Shaping a nanobody against holo-[acyl-carrier-protein] synthase

How can a few loops satisfy a surface that mixes grease with charges of both signs? On this site of holo-[acyl-carrier-protein] synthase from Kocuria rhizophila, hydrophobic Phe15, Leu25, Phe46 and Trp64 share space with acidic Asp8 and Glu50 and basic Arg14 and Lys54. The structures and binding effects below are a model's informed guesses, and none has been measured.

Target: MIVGTGVDIVDIARFERQLERTPRLRERLFVPHERELAPRSLAARFAVKEAAAKALLAPPGMIWQDCWVSNDEHGAPHLHTTGTVARQQRARGVDTWHVSISHDGGMAVAFVVAEAQEGSRDD

Starting nanobody: DVQLQESGGGSVQAGGSLTLSCTASGLDLDFHRFGWYRQAPGKERELIATIFHDGLPYYKDSVQGRFIITRDNTGDNTKSTVTLQMNRLKPEDTAVYYCNTNDPISGELTWGQGTRVTVSS

Structure prediction before any mutation:
Amino acid sequence: MIVGTGVDIVDIARFERQLERTPRLRERLFVPHERELAPRSLAARFAVKEAAAKALLAPPGMIWQDCWVSNDEHGAPHLHTTGTVARQQRARGVDTWHVSISHDGGMAVAFVVAEAQEGSRDD
Amino acid sequence: DVQLQESGGGSVQAGGSLTLSCTASGLDLDFHRFGWYRQAPGKERELIATIFHDGLPYYKDSVQGRFIITRDNTGDNTKSTVTLQMNRLKPEDTAVYYCNTNDPISGELTWGQGTRVTVSS
């Protein structure tokens, strides 16, 4: 059962300028293994975090370091959650995330589906 | 570090309109979500509208179609203006209205001082 969906769009050049202009923003927004990524990939990671918040209906208090993206052997993105984000995920009965990322025209786009599986919500 | 100031509250007859404004100053504001909450007498504070960094709004059902939230996305500025245009006001919209911001780094919510809206029948 789909609990929610979210989409987010980020202008890569503008995002890069914001990272350059604000000291330690990269370190404060991203977990260590994300921080070394190129600006277009960081923009996509930010878009995923925002899309996930939209899929959970914008709960307050979520911290962007409590969610991150990895790529599997096939290059497919996967969303991981802990702390503040995992708490909100559990509150909504979400146990599965689906993520898609695209880059084009200087933009990064992320689409997120939050899904509840049968018998997973009883906590 | 983030500072918020609301304005635009006042009294209006039912069916009227008001525009609330929230001026925010601080660093990294482009990444913040902004929200409008309201608190009616004897009630808990409730979220009525949220606006994301890309300008996408979310509304509580009771205000959907009547209220419009917008933000000025200037990108590299340390100031932002978030606006709540309230149309077709009803007596039940009487409340103190608060803007807030959600800091995605600390999870901390920052609140303005509130602006009072009174809708007479």
């Amino acid at each position: 059962m789909i609990v929610g969906t979210g989409v987010d769009i980020v202008d890569i050049a503008r995002f890069e300028r914001q990272l350059e202009r604000t000291p330690r923003l990269r370190e404060r927004l991203f977990v260590p293994h994300e921080r070394e990524l190129a600006p277009r990939s960081l923009a996509a990671r930010f878009a995923v975090k925002e899309a996930a918040a939209k899929a959970l209906l914008a709960p307050p208090g979520m911290i962007w370091q409590d969610c991150w993206v990895s790529n599997d052997e096939h290059g497919a993105p996967h969303l991981h959650t802990t702390g503040t984000v995992a708490r909100q995920q559990r509150a909504r009965g979400v146990d599965t995330w689906h993520v898609s990322i695209s880059h084009d025209g200087g933009m990064a786009v992320a689409f997120v589906v939050a899904e509840a599986q049968e018998g997973s919500r009883d906590d | 570090d983030v500072q918020l100031q609301e304005s635009g509250g006042g009294s209006v007859q039912a069916g009227g309109s008001l525009t609330l404004s929230c001026t925010a100053s601080g660093l990294d504001l482009d990444f913040h979500r902004f929200g409008w909450y309201r608190q009616a007498p004897g009630k808990e504070r409730e979220l009525i509208a949220t606006i994301f960094h890309d300008g996408l709004p979310y509304y509580k059902d009771s205000v959907q179609g009547r209220f419009i939230i917008t933000r000025d996305n200037t990108g590299d500025n340390t100031k932002s203006t978030v606006t709540l245009q309230m149309n077709r006001l009803k007596p039940e919209d009487t409340a103190v209205y608060y803007c807030n911001t959600n800091d995605p780094i600390s999870g901390e919510l920052t609140w303005g001082q509130g602006t009072r809206v009174t809708v007479s029948s």

Numbering is sequential along each chain and follows no antibody scheme. Mutations are always in the binder, and the starting design is the first running best.

Round 1. Here's the takeaway for L56T+P57A: predicted binding improves. In CDR2, Leu56 only rests against target Lys54, whereas Thr56 keeps that contact and adds a hydrogen bond, plausibly a better match for a charged neighbour. Ala57, like the proline, has no steady partner, but binder Tyr58 gains a hydrogen bond to the Lys54 backbone. Both mutations carry forward.

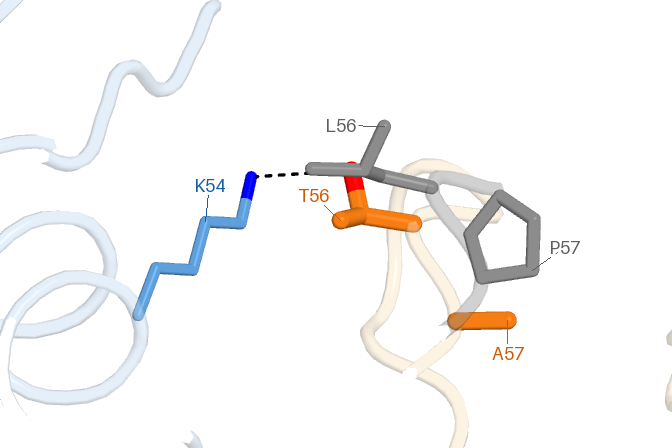
L56T+P57A beside target Lys54, with old side chains in gray, new ones in orange and target residues in blue. Here and below, any dashes link polar atoms that lie close in one sampled model; the description keeps to bonds found in a majority of the models.

Round 2. D30I+D54S in the binder is expected to lower affinity sharply. In CDR1, Ile30 trades a salt bridge with target Arg14 and a hydrogen bond with Gln18 for simple packing on Gln18. In CDR2, Ser54 removes a like-charge clash with target Asp8 but also the salt bridge to Lys54. The lost charge pairs probably outweigh that relief, and the mutations are dropped.

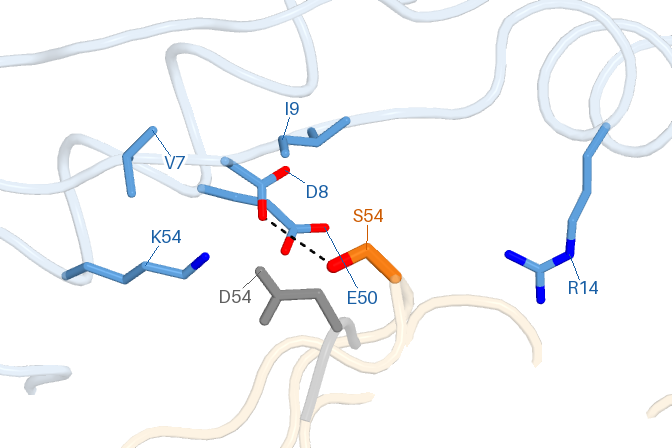
D54S near target Asp8, Glu50 and Lys54.

Round 3. F52L+P104L+I105Y+L109K vs. the running best: predicted to be about equivalent. Leu52 holds target Lys54 and Ala58 but lets go of Ala53. In CDR3, Leu104 still touches target Trp64 without the backbone hydrogen bond, Tyr105 adds Gln65 to its Arg28 contact, and Lys109 leaves Pro60. Gains and losses may cancel, and nothing is kept.

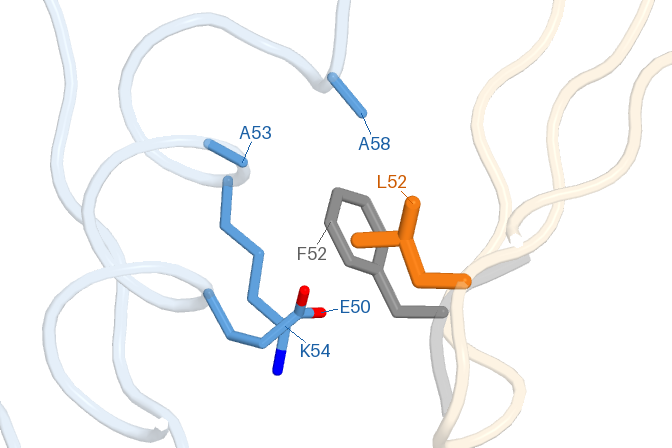
F52L among target Glu50, Ala53, Lys54 and Ala58.

Round 4. In summary, D30L+F31Y+D54L+T56S sends predicted binding steeply downward. The salt bridges to target Arg14 and Lys54 disappear again. Binder Phe31 sits against target Phe15, Gln18 and Phe46, while Tyr31 only grazes the surface, perhaps because its hydroxyl suits that greasy patch poorly. Ser56 hydrogen-bonds to target Asp8 and Lys54, yet the set is rejected.

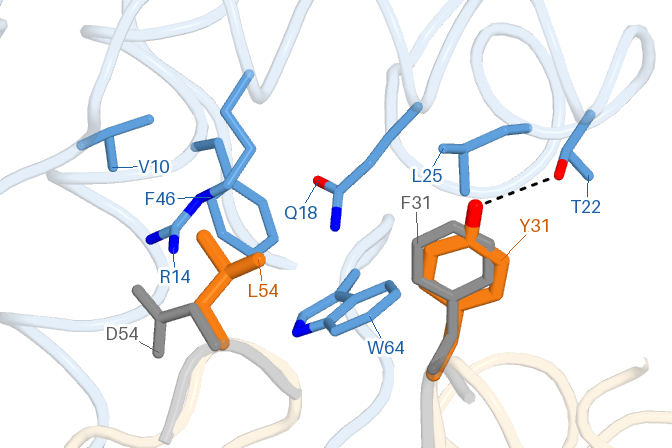
F31Y+D54L near target Arg14, Gln18 and Phe46, with the old binder overlaid on the new pose.

Round 5. If you make F31K+Y58K, predicted binding goes down. Lys31 still lies on target Phe15 and Phe46 and hydrogen-bonds to Gln18, but brings a positive charge close to Arg14. Lys58 keeps target Leu57 while losing the tyrosine's packing and backbone hydrogen bond at Lys54. Either could be the cost, and neither is retained.

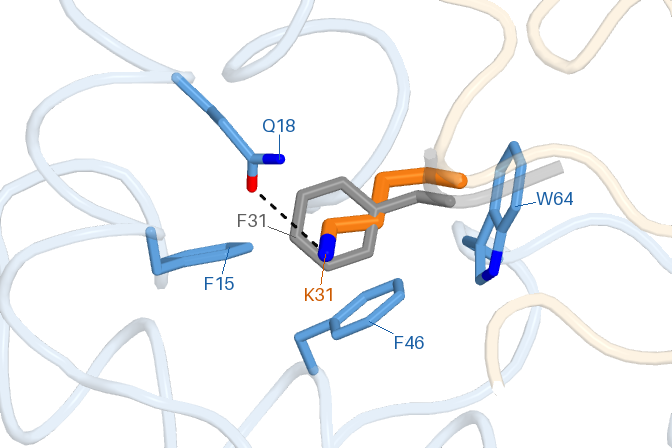
F31K beside target Phe15, Gln18, Phe46 and Trp64.

Round 6. The takeaway for D28Y+H53Q is that modelled binding holds roughly steady. Binder Asp28 merely brushes target Thr22, whereas Tyr28 spreads over Thr22, Leu25 and Arg28, hydrogen-bonding to the arginine. Gln53 keeps target Phe46 but gives up the histidine's contacts with Glu50 and Asp8, including a hydrogen bond. CDR1's gain may offset CDR2's loss, and the running best stands.

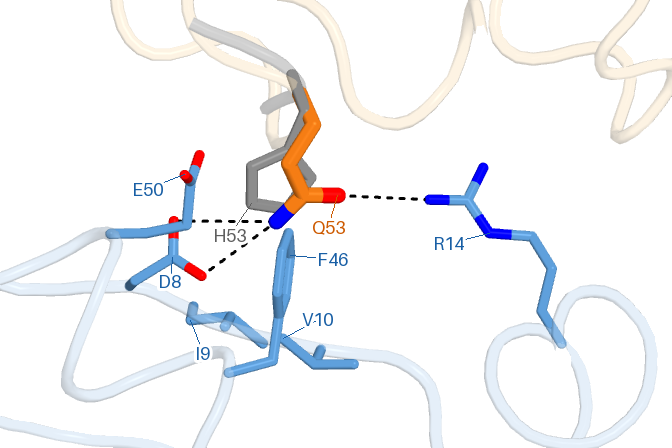
H53Q near target Asp8, Phe46 and Glu50.

Round 7. P104M+G107R in the binder is expected to raise affinity. Pro104 packs and makes a backbone hydrogen bond at target Trp64. Met104 instead lies along Gly61, Met62 and Ile63, bonding backbone to backbone with Met62, so its length and flexibility may suit this loop. Arg107 finds no steady partner, and CDR1 contacts also rearrange, which leaves the credit uncertain. Both mutations join the running best.

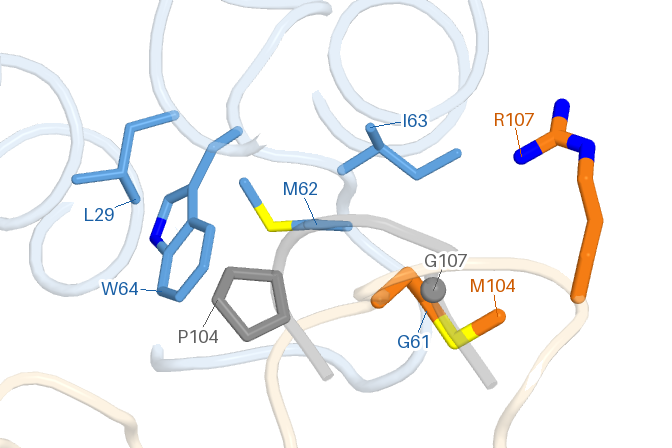
P104M+G107R along the target stretch from Gly61 to Trp64.

Round 8. F31W+H53W vs. the running best: weaker in the prediction. Trp31 reaches target Leu25 but leaves Val10 and Arg14, while Trp53 preserves the hydrogen bond to Asp8 and adds packing. The pose shifts, and binder Asp28 loses target Gln18 and its salt bridge with Arg21. Two bulky rings against Phe46 may be too much, and the pair is discarded.

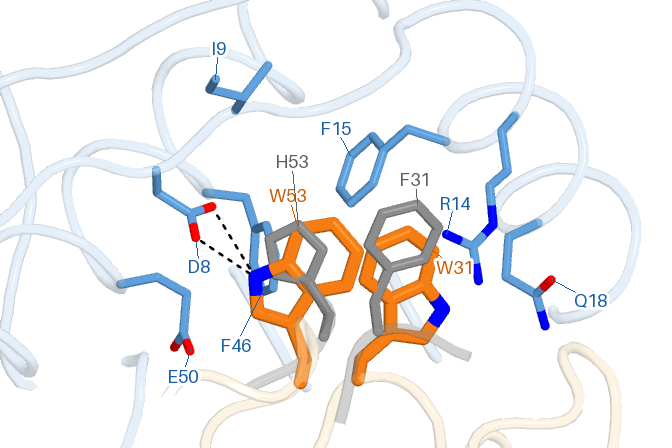
F31W+H53W around target Asp8, Phe15, Gln18 and Phe46.

Round 9. For Y58N+M104L, the predicted direction of binding is downward. Asn58 touches only target Leu57, apparently too short to hydrogen-bond to the Lys54 backbone. Leu104 leaves the Gly61 to Ile63 stretch for Leu25, Arg28 and Trp64. Leucine here was part of a neutral set in round 3, though against proline, so the blame is hard to assign. Neither mutation stays.

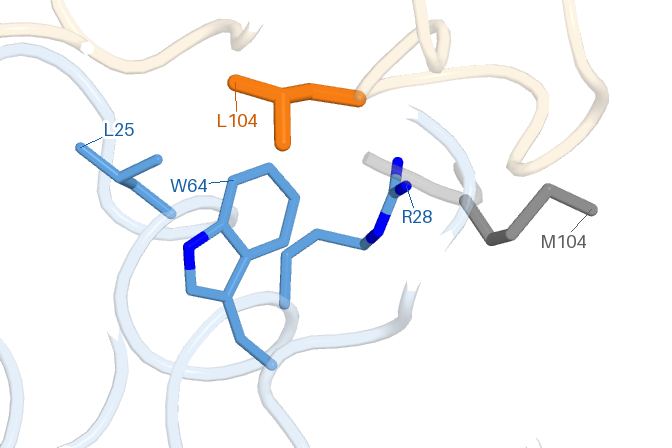
M104L near target Leu25, Arg28 and Trp64, with the old binder overlaid on the new pose.

Round 10. Make D28E+D54Y, and predicted binding falls a long way. Glu28 preserves the salt bridge to target Arg21 and adds contacts with Thr22 and Leu25. Tyr54 rests on target Ile9 and cannot pair with Lys54. Since position 28 looks well served, the missing aspartate at 54 is the likelier cause. The running best is unchanged.

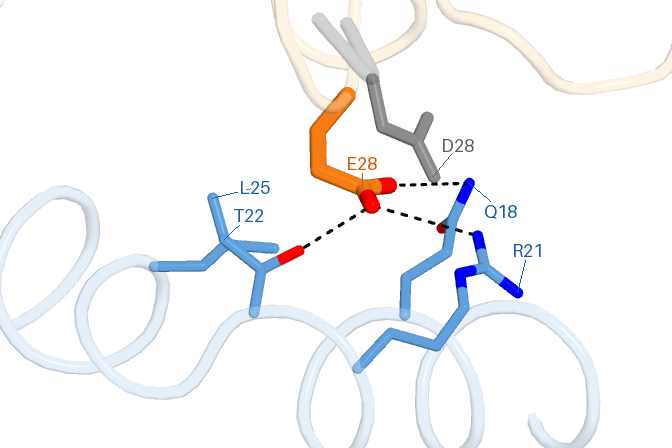
D28E among target Gln18, Arg21, Thr22 and Leu25.

Round 11. Here's the takeaway for F31V+R33L+F52W+S106K: computed binding deteriorates badly. Small Val31 keeps target Phe46 but loses Phe15 and Gln18. Leu33 settles on target Pro60, forfeiting the salt bridge that Arg33 makes with Glu50. Trp52 swaps Glu50 and Ala58 for Trp64, and position 106 remains without a steady contact. The pose shifts, no single culprit can be named, and the set is dropped.

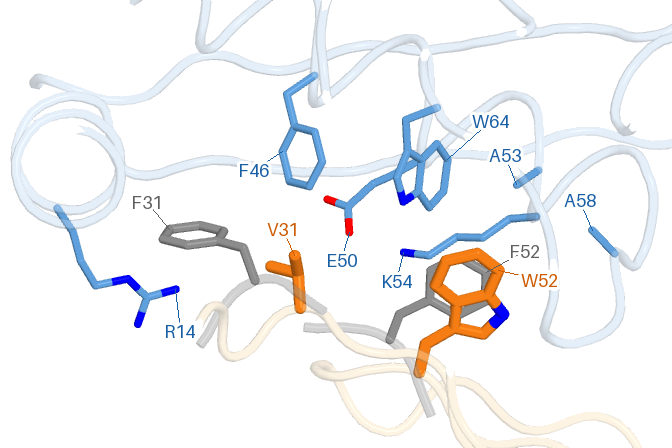
F31V+F52W near target Phe46, Glu50, Lys54 and Trp64.

Round 12. F52I+N102K in the binder is expected to weaken affinity greatly. Binder Phe52 covers target Glu50, Ala53, Lys54 and Ala58, and Asn102 in CDR3 skims Ala58, Pro60 and Gly61. The variant has no reliable modelled pose, so there are no new contacts to explain the result. It is set aside.

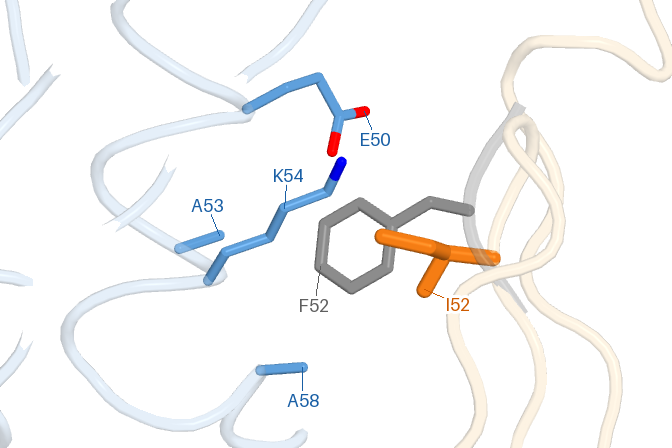
F52I with target Glu50, Ala53, Lys54 and Ala58.

Round 13. D28N+F31M+Y58Q+N102W vs. the running best: predicted to be stronger. In a shifted pose, Asn28 gives up the salt bridge to target Arg21 but hydrogen-bonds to Gln18 and Thr22. Flexible Met31 fits against Phe15, Gln18, Leu25 and Phe46. Gln58 preserves the hydrogen bond to the Lys54 backbone that lysine and asparagine lost. Trp102 lies on Ile63 and Trp64, plausibly burying surface that asparagine left open. The four carry forward together, with no way to divide the credit.

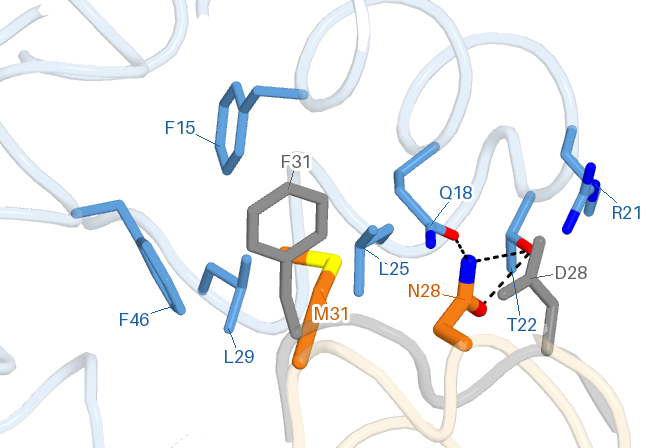
F31M+D28N among target Phe15, Gln18, Thr22, Leu25 and Phe46.

Round 14. In summary, M31V+F52L points predicted binding sharply downward. Of methionine's partners on the target, Val31 retains only Phe46, and Leu52 keeps Lys54 but loses Ala53. Leu52 was tolerated in round 3's combination, whereas Val31 again accompanies a large loss, suggesting that valine is too short for this patch. Both are rejected.

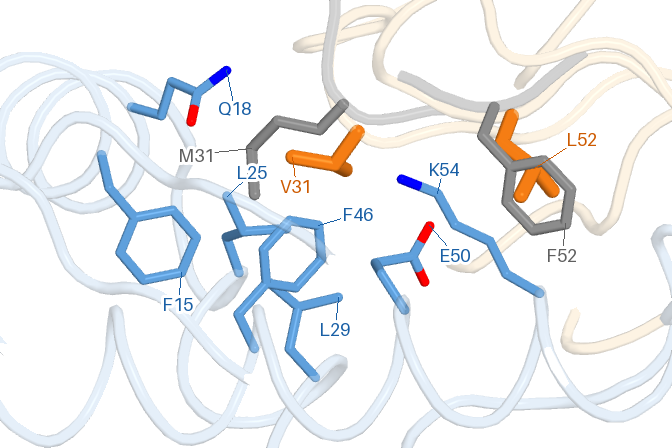
M31V+F52L near target Phe15, Leu25, Phe46 and Lys54.

Round 15. If you make L27S+R33W+D54Y+T101V, predicted binding drops steeply. Trp33 packs widely, from target Ala53 to Trp64, but loses arginine's salt bridge to Glu50 and hydrogen bond to the Met62 backbone. Tyr54 leans on target Arg14, abandoning Lys54. Ser27 and Val101 have no steady partners, and the residues they replace had little or no contact. Extra packing seems a poor substitute for charge pairing, and the set is not kept.

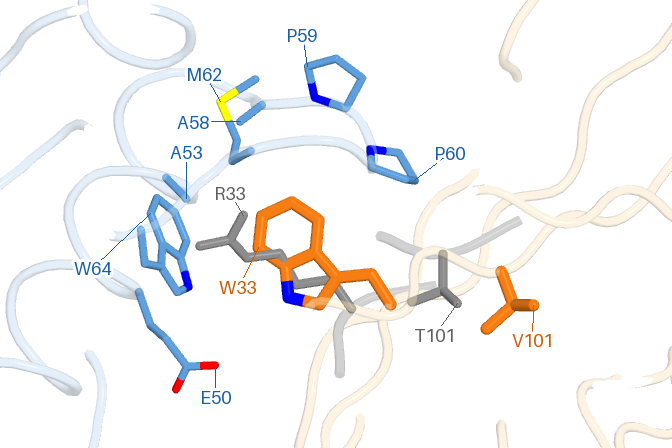
R33W+T101V near target Glu50, Pro60, Met62 and Trp64.

The best design overall comes from round 13 and is predicted, with a confident interface, to bind far better than the start. It carries D28N+F31M+L56T+P57A+Y58Q+N102W+P104M+G107R.

Final nanobody: DVQLQESGGGSVQAGGSLTLSCTASGLNLDMHRFGWYRQAPGKERELIATIFHDGTAQYKDSVQGRFIITRDNTGDNTKSTVTLQMNRLKPEDTAVYYCNTWDMISRELTWGQGTRVTVSS

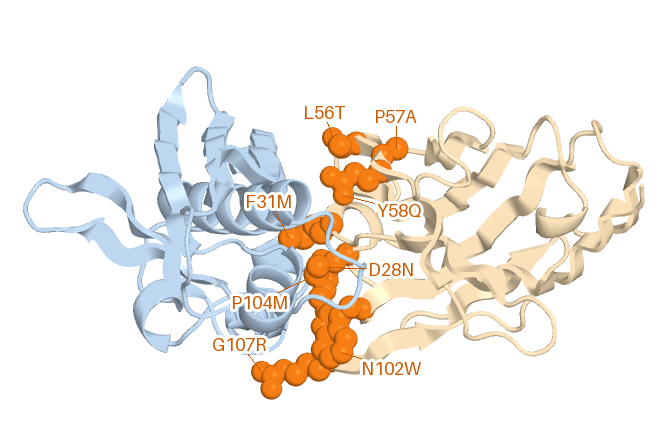
The final complex, with the target in pale blue, the binder in pale orange and side chains that differ from the start as orange spheres.

What does this target want? Every round combines mutations, so each preference is an inference. The predictions favor an acid at binder position 54 to pair with target Lys54, despite nearby Asp8, and arginine at 33 to meet Glu50. Every set that replaces either fares much worse. Around these, they favor hydrogen-bonding side chains: Thr56 and Gln58 at target Lys54, His53 at Asp8, and Asn28 and Asp30 at Gln18.

For packing, the predictions favor methionine or phenylalanine at binder position 31 against target Phe15 and Phe46, with Phe52 over Ala53 and Lys54. In CDR3 they favor large hydrophobic residues, Trp102 against target Ile63 and Trp64 and Met104, which ends up against Leu25, Leu29 and Trp64. They argue against valine, lysine, tyrosine or tryptophan at 31, against residues at 58 that miss the Lys54 backbone, and above all against trading the salt bridges at 33 and 54 for hydrophobic bulk.